# What Does This Target Want from a Binder?

The target is a 4'-phosphopantetheinyl transferase family protein from Lacrimispora indolis, and the sequence shown may be one domain of it. The structures and binding effects described here are all inferred by computation, not observed in an experiment.

Target sequence: MIENYHLEVNKSVFSHEEKHLLQFVPNERKEKILRYRFFSDRLLSLYAALLTRMVVSRRMGVPADKLEIAYEAMGKPYLANTENLYFNLSHTRSCILLCISDHQPVGADIEKLNPPPFEIMETVFHPDEISYIESASINTNVQKFYEIWTKKEAYLKKTGTGFIQDPSLINTRMLPVDYCSYQAGDYFCTICSDTIGKVIRHNITETDILNFFQS
Starting design: MSSDFNISLAEAQELLAQADDFKDGYISHYERTKMLSYALLYLARGYKGNRATRQFLLSMYWYLRFHSDDDDLSDDIAEALRDFLEENEEERQ

## 1. H29R and L40M

The starting design is our first reference, and two changes in its second helix make the first candidate. The binder's His29 packs against the target's Tyr36, while its backbone hydrogen-bonds to the target's Asp41. Leu40 has no steady contact with the target. Claim: the H29R, L40M variant is a better binder than the reference. Agree or disagree?

Prediction: Disagree; it is expected to bind worse, so the reference stays. In the model, Arg29 keeps both of His29's contacts and Met40 still has none. The binder's Ser59 and Asp69 even gain polar contacts, with the target's Phe163 backbone and Lys32. The contacts do not explain the decline.

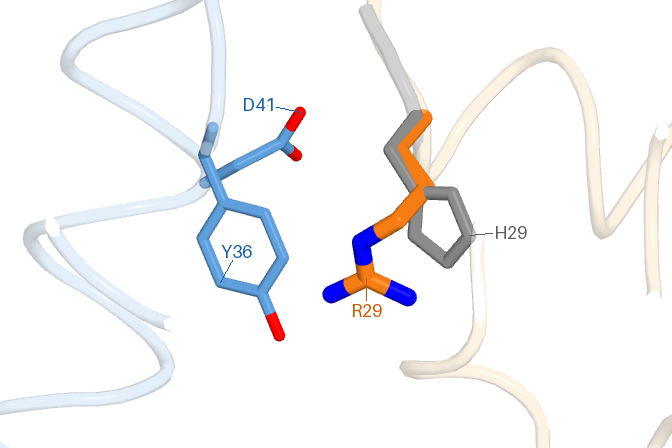
Close-up of H29R, with the old side chain in gray, the new one in orange, and the target's Tyr36 and Asp41 in blue. Here and below, any dashes link polar atoms that lie close in one sampled model; some don't hold up in repeat predictions, and the text doesn't count them.

## 2. A44K and W62Y

Ala44, in helix 2 of the binder, only grazes the target's Thr123. Trp62, in helix 3, packs against the target's Glu153, Leu156 and Phe163. Should we expect changing both to boost binding?

Prediction: No, expect a steep decline. The reference stays. Neither new side chain can be placed with confidence, so there are no new contacts to read. Tyrosine offers less aromatic surface than tryptophan, which may matter, but the two changes came together and neither can be blamed alone.

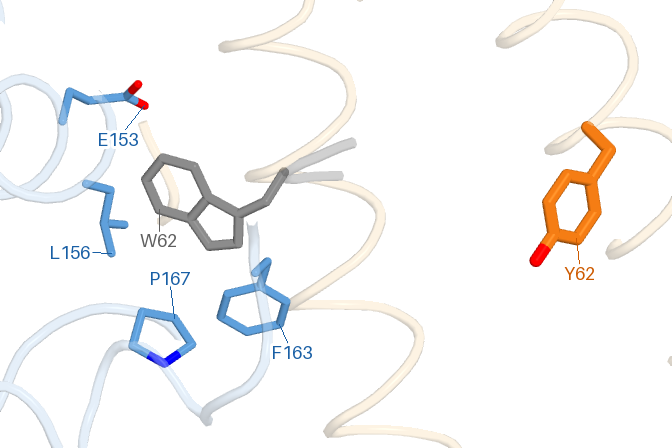
W62Y laid onto the earlier design's pose, with the target's Glu153, Leu156, Phe163 and Pro167.

## 3. S37I, R45K, R65K and S68P

Two of these four binder residues, Ser37 in helix 2 and Ser68 in a loop, have no steady contact with the target. Arg45, in helix 2, packs on the target's Glu119 and its side chain hydrogen-bonds to that residue's backbone. Arg65, in helix 3, forms salt bridges with the target's Asp109 and Glu153. What consequence do the four changes have for binding?

Prediction: Binding is expected to become plainly stronger. All four changes carry forward into a new reference. Lys45 still packs on Glu119, without the hydrogen bond. Lys65 keeps its bridge to Glu153, packs on it, and trades Asp109 for Glu111. Ile37 and Pro68 remain without steady contacts. Positive charge survives at 45 and 65, which probably suits this acidic patch, but credit cannot be divided among the four.

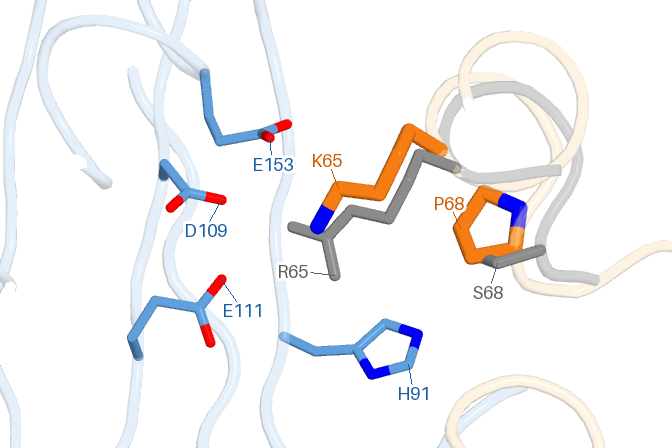
Close-up of R65K and S68P, with the target's His91, Asp109, Glu111 and Glu153.

## 4. Y30N and D69Y

The binder's Tyr30, in helix 2, does a lot. Its ring packs on the target's His91, Thr92 and Arg93, its side chain hydrogen-bonds to the backbone of Arg93, and its own backbone bonds to Asp41. Asp69, in a loop, hydrogen-bonds to the target's His91 and, through its backbone, to Tyr36. Rate the pair of changes: helps, hurts, or neutral?

Prediction: Hurts, and by a wide margin. The reference stays. Asn30 keeps only the backbone bond to Asp41. Tyr69 keeps its backbone bond and packs on the target's Arg29, Leu44, Ser45, Ala48 and His91, yet the candidate still falls. Losing the aromatic ring at 30 is a likely cause, though the pair was never separated.

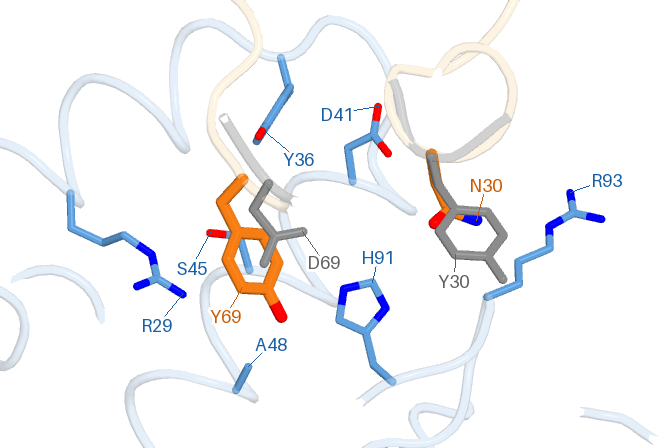
Close-up of D69Y and Y30N, with the target's Arg29, Tyr36, Asp41, Ser45, Ala48, His91 and Arg93.

## 5. Y30E and W62Y

Tyr30 has the same contacts as before. In this reference, the binder's Trp62 packs on the target's Glu153, Leu156 and Pro167 and hydrogen-bonds to the backbone of Ile164. Claim: the Y30E, W62Y variant is a better binder than the reference. Agree or disagree?

Prediction: Disagree; it is expected to bind worse. The reference stays. Glu30 keeps both hydrogen bonds but packs only on Thr92. Tyr62 packs on Leu156, Gly162, Phe163 and Pro167, giving up Glu153 and the bond to Ile164. Both positions lose aromatic surface, a plausible reason, but their shares are unknown.

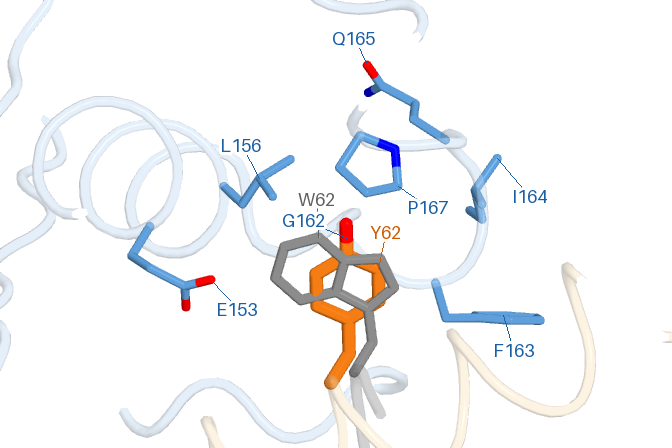
Close-up of W62Y, with the target's Glu153, Leu156, Gly162, Phe163, Ile164, Gln165 and Pro167.

## 6. S59Q and H67N

Ser59, in helix 3 of the binder, has only a glancing contact with the target's Gln165. His67, in the loop that follows, hydrogen-bonds through its side chain to the backbone of the target's Met74 and packs on Gly75. Should we expect this pair of changes to boost binding?

Prediction: Yes, a plain boost is likely. Both changes carry forward, and this candidate becomes the reference. Gln59 now packs on the target's Phe163. Asn67 keeps the bond to Met74 but drops the packing on Gly75. The longer side chain at 59 may explain the gain, though H67N could share the credit.

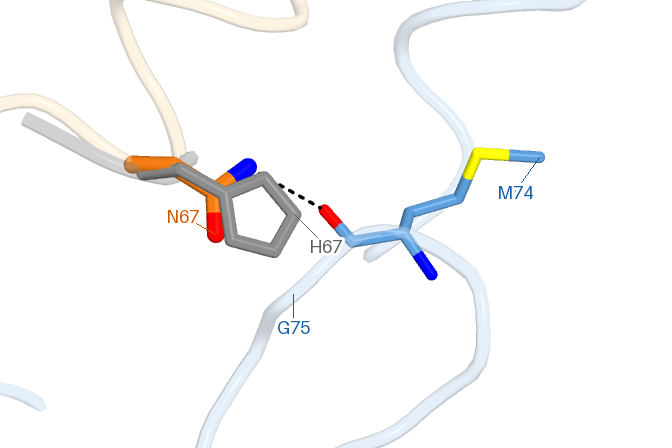
Close-up of H67N, with the target's Met74 and Gly75.

## 7. A44K and W62Y, on the new reference

The second candidate's pair returns on a changed background. The binder's Ala44 still only brushes the target's Thr123, and Trp62 packs on Glu153, Leu156 and Pro167. What consequence does the pair have this time?

Prediction: Binding is expected to become much weaker. The reference stays. Once more, neither new side chain settles into a pose we can trust. The reduced aromatic surface at 62 remains a possible reason. The repeat counts against the pair, not against either change alone.

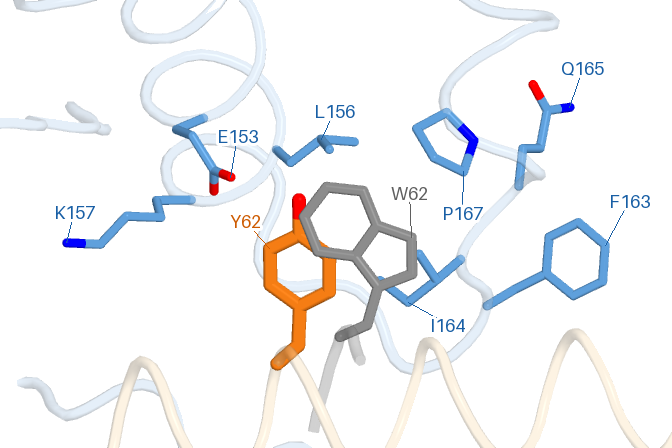
Close-up of W62Y, with the target's Glu153, Leu156, Lys157, Phe163, Ile164, Gln165 and Pro167.

## 8. Y30E and Q55L

Tyr30 is still packed on the target's His91, Thr92 and Arg93, with its two hydrogen bonds. Gln55, in helix 3 of the binder, has no steady contact. Rate the pair: helps, hurts, or neutral?

Prediction: Hurts, and badly. The reference stays. Glu30 keeps the hydrogen bonds but packs only on Arg93, while Leu55 packs on the target's Asp166. Elsewhere, the binder's Lys34 loses its salt bridge to Glu111 and sits near Arg93, a like charge. The missing aromatic ring at 30 probably contributes, but Q55L may too.

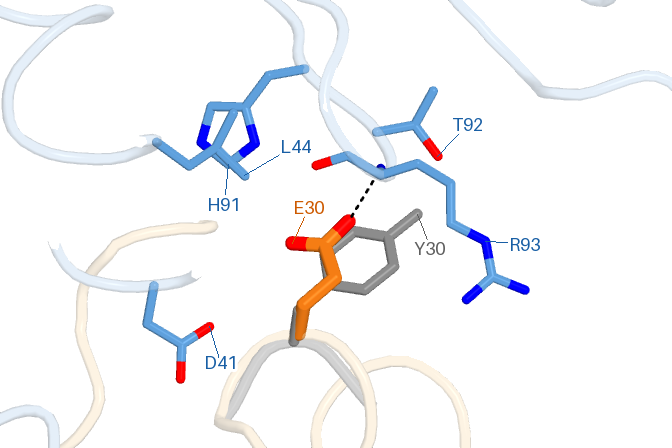
Close-up of Y30E, with the target's Asp41, Leu44, His91, Thr92 and Arg93.

## 9. K45F and Y63K

Lys45, in helix 2 of the binder, packs on the target's Glu119. Tyr63, in helix 3, lightly touches Ala73, Met74 and Phe163. Claim: the K45F, Y63K variant is a better binder than the reference. Agree or disagree?

Prediction: Disagree; it is expected to bind far worse. The reference stays. Phe45 finds apolar company, packing on the target's Thr123, Val124 and Pro167, but leaves Glu119. Lys63 just grazes Met74. The binder's Tyr38 and Tyr42 also lose packing, on Pro117 and Glu119. Removing a positive charge beside Glu119 is a likely cause, with Y63K not ruled out.

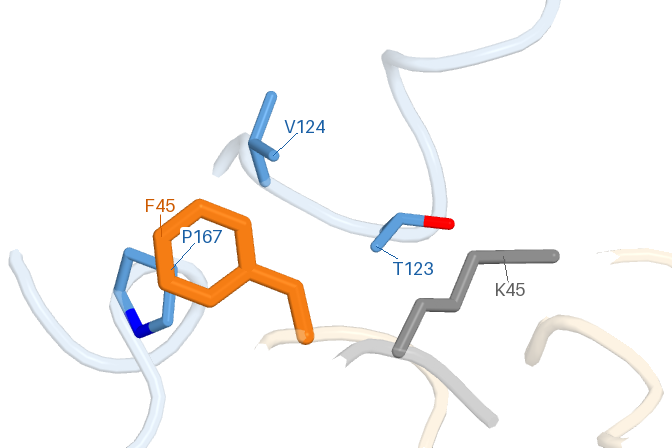
K45F, with the old binder laid onto the new pose and the target's Thr123, Val124 and Pro167.

## 10. Y26S and Q55L

Tyr26, in a loop of the binder, scarcely meets the target's Phe38, and Gln55 has no steady contact. Should we expect these changes to boost binding?

Prediction: No, expect a decline. The reference stays. Ser26 touches Phe38 as lightly as Tyr26 did, and Leu55 packs on the target's Asp166. An apolar side chain against a charged one is a poor match, which may be the reason, though Y26S could contribute.

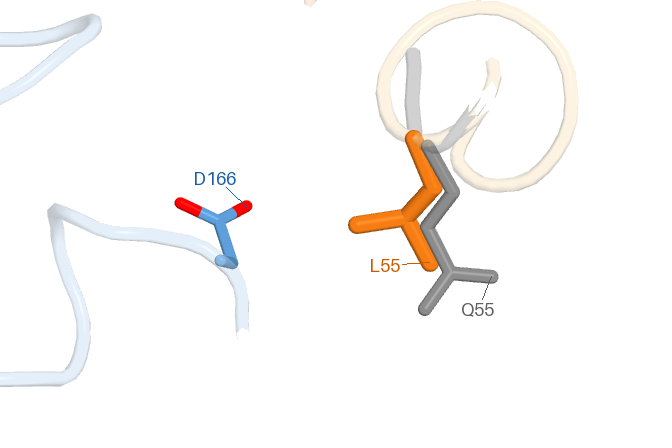
Close-up of Q55L, with the target's Asp166.

## 11. E31Q, L41G, K48N and N67M

In helix 2 of the binder, Glu31 packs on the target's Arg93 and forms a salt bridge with it, and Leu41 packs on Ile120. In loops, Lys48 grazes Glu122, and Asn67's side chain hydrogen-bonds to the backbone of Met74. What consequence do the four changes have?

Prediction: Binding is expected to become much weaker. The reference stays. None of the new residues can be placed reliably. Glycine has no side chain to replace leucine's apolar contact, one likely loss among several that cannot be separated.

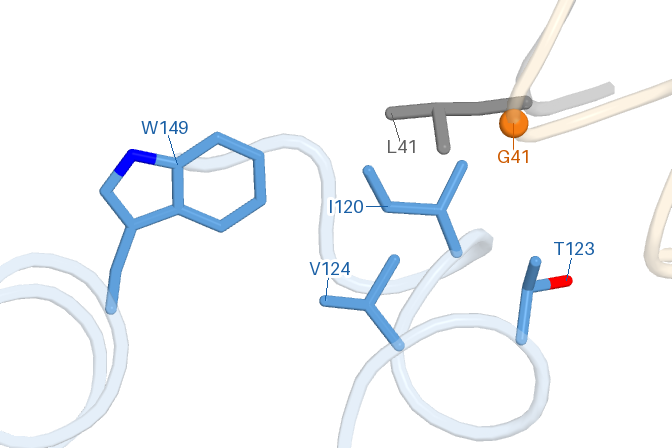
Close-up of L41G, with the target's Ile120, Thr123, Val124 and Trp149.

## 12. H29Q, A44S, Y63P and K65N

The binder's His29 packs on the target's Tyr36, with its backbone bonded to Asp41. Ala44 and Tyr63 make only light contacts. Lys65, in helix 3, forms salt bridges with the target's Glu111 and Glu153. Rate the set: helps, hurts, or neutral?

Prediction: Hurts, by a large margin. The reference stays. Again, no new side chain has a dependable position. Asparagine lacks the positive charge that lysine offers those two glutamates, a likely part of the loss, but any of the four could matter.

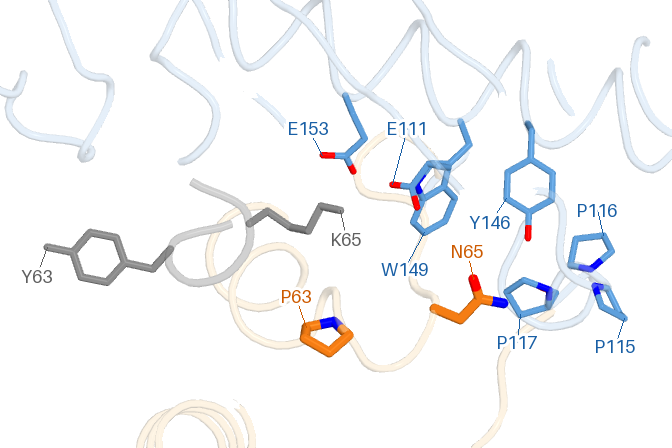
K65N and Y63P laid onto the earlier design's pose, with the target's Glu111, Pro115, Pro116, Pro117, Tyr146, Trp149 and Glu153.

## 13. E31Y and R54N

Glu31 holds the target's Arg93 through packing and a salt bridge. The binder's Arg54, in helix 3, hydrogen-bonds to the backbone of the target's Thr123 and to Ser168, and forms a salt bridge with Asp166. Claim: the E31Y, R54N variant is a better binder than the reference. Agree or disagree?

Prediction: Disagree; it is expected to bind far worse. The reference stays. Tyr31 still packs on Arg93 but has no charge to pair with it, and Asn54 makes no steady contact. The loss of both salt bridges is the probable reason, in unknown proportions.

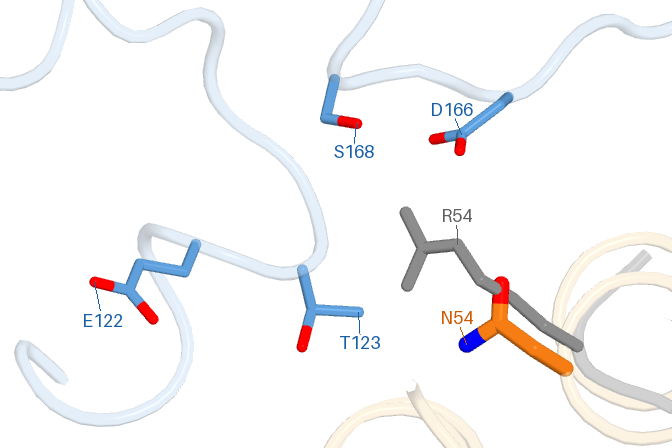
Close-up of R54N, with the target's Glu122, Thr123, Asp166 and Ser168.

## 14. D24R, L43A, F66A and N67H

Asp24, in helix 1 of the binder, barely meets the target's Arg37, and Leu43, in helix 2, has no steady contact. Phe66, in helix 3, packs on the target's Met74, Leu156, Lys157 and Gly160. Asn67 bonds to the backbone of Met74. Should we expect a boost?

Prediction: No, expect a decline. The reference stays. Ala66 has no steady contact. His67 keeps the bond and adds packing on Met74 and Gly75, while positions 24 and 43 are little altered at the interface. Losing phenylalanine's large apolar surface is the likeliest reason, though not an isolated one.

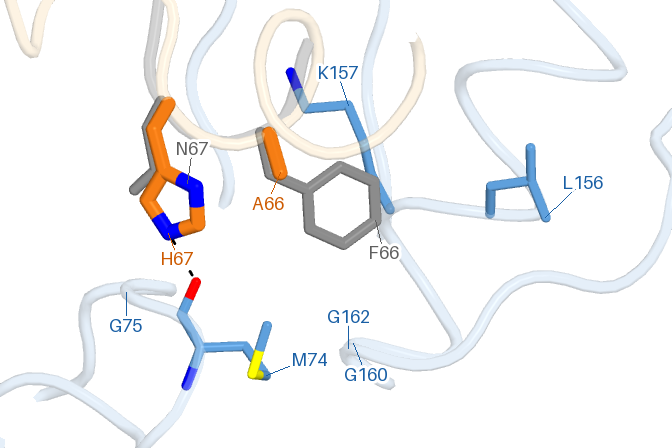
Close-up of F66A and N67H, with the target's Met74, Gly75, Leu156, Lys157, Gly160 and Gly162.

## 15. I27F and K34R

Ile27, in a loop of the binder, lightly touches the target's Phe38. Lys34, in helix 2, forms a salt bridge with Glu111. What consequence do these two changes have?

Prediction: Binding is expected to become much weaker. The reference stays. Yet Phe27 touches Phe38 just as lightly, and Arg34 keeps the salt bridge. The contacts offer no explanation.

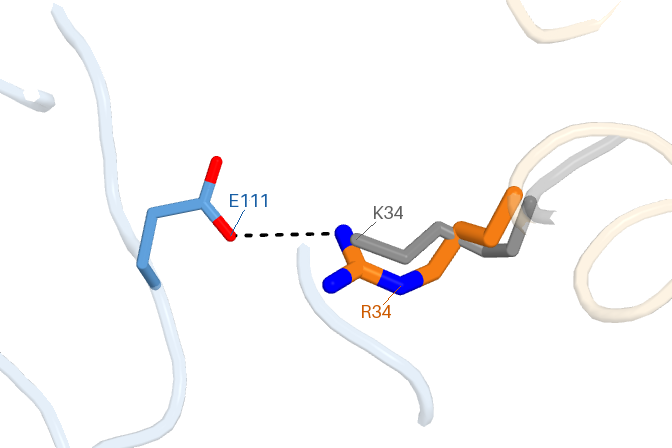
Close-up of K34R, with the target's Glu111.

## The best design

The sixth candidate ends as the best. It carries S37I, R45K, R65K, S68P, S59Q and H67N, and is predicted to bind far better than the starting design.

Final design: MSSDFNISLAEAQELLAQADDFKDGYISHYERTKMLIYALLYLAKGYKGNRATRQFLLQMYWYLKFNPDDDDLSDDIAEALRDFLEENEEERQ

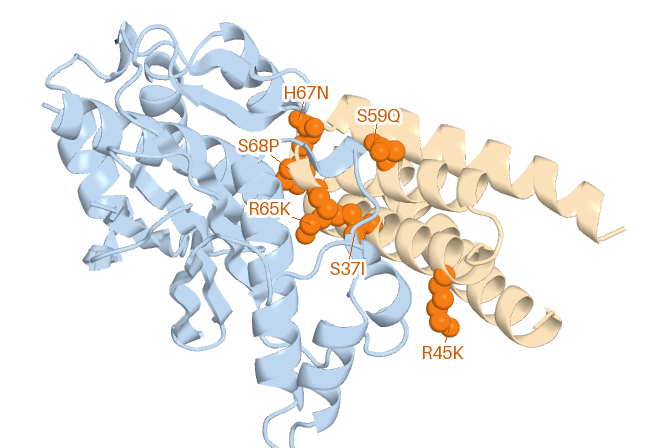
The whole final complex, with the target in pale blue, the binder in pale orange, and the side chains that differ from the start as orange spheres.

## What this target wants from a binder

The predictions favor aromatic side chains at two binder positions: Tyr30, against the target's His91, Thr92 and Arg93, and Trp62, against Glu153, Leu156 and Pro167. Every replacement tried there fared worse, though always alongside another change. Phe66 and Leu41 appear to serve as apolar contacts, on similarly shared evidence.

Charge should complement the target. Positive side chains look suited to positions 45, 54 and 65, facing Glu119, Asp166, and Glu111 with Glu153. Lysine is in the best design at 45 and 65, and arginine at 54. A negative Glu31 suits Arg93. The acids at 70 to 72, near the target's Lys32 and Arg35, fit the same pattern but were never varied.

At 67, asparagine bonds to the backbone of Met74 and sits in the best design; sets containing histidine or methionine there fared worse. Gln59 is favored too, with its credit shared.

What should be avoided? Chiefly, losing charge at 31, 45, 54 or 65, and shrinking the aromatic surface at 30 or 62. Leucine at 55 and lysine at 44 appear only in losing pairs, so they are doubtful rather than excluded. Caution also applies at 27, 29 and 34, where candidates declined even though the modelled contacts held.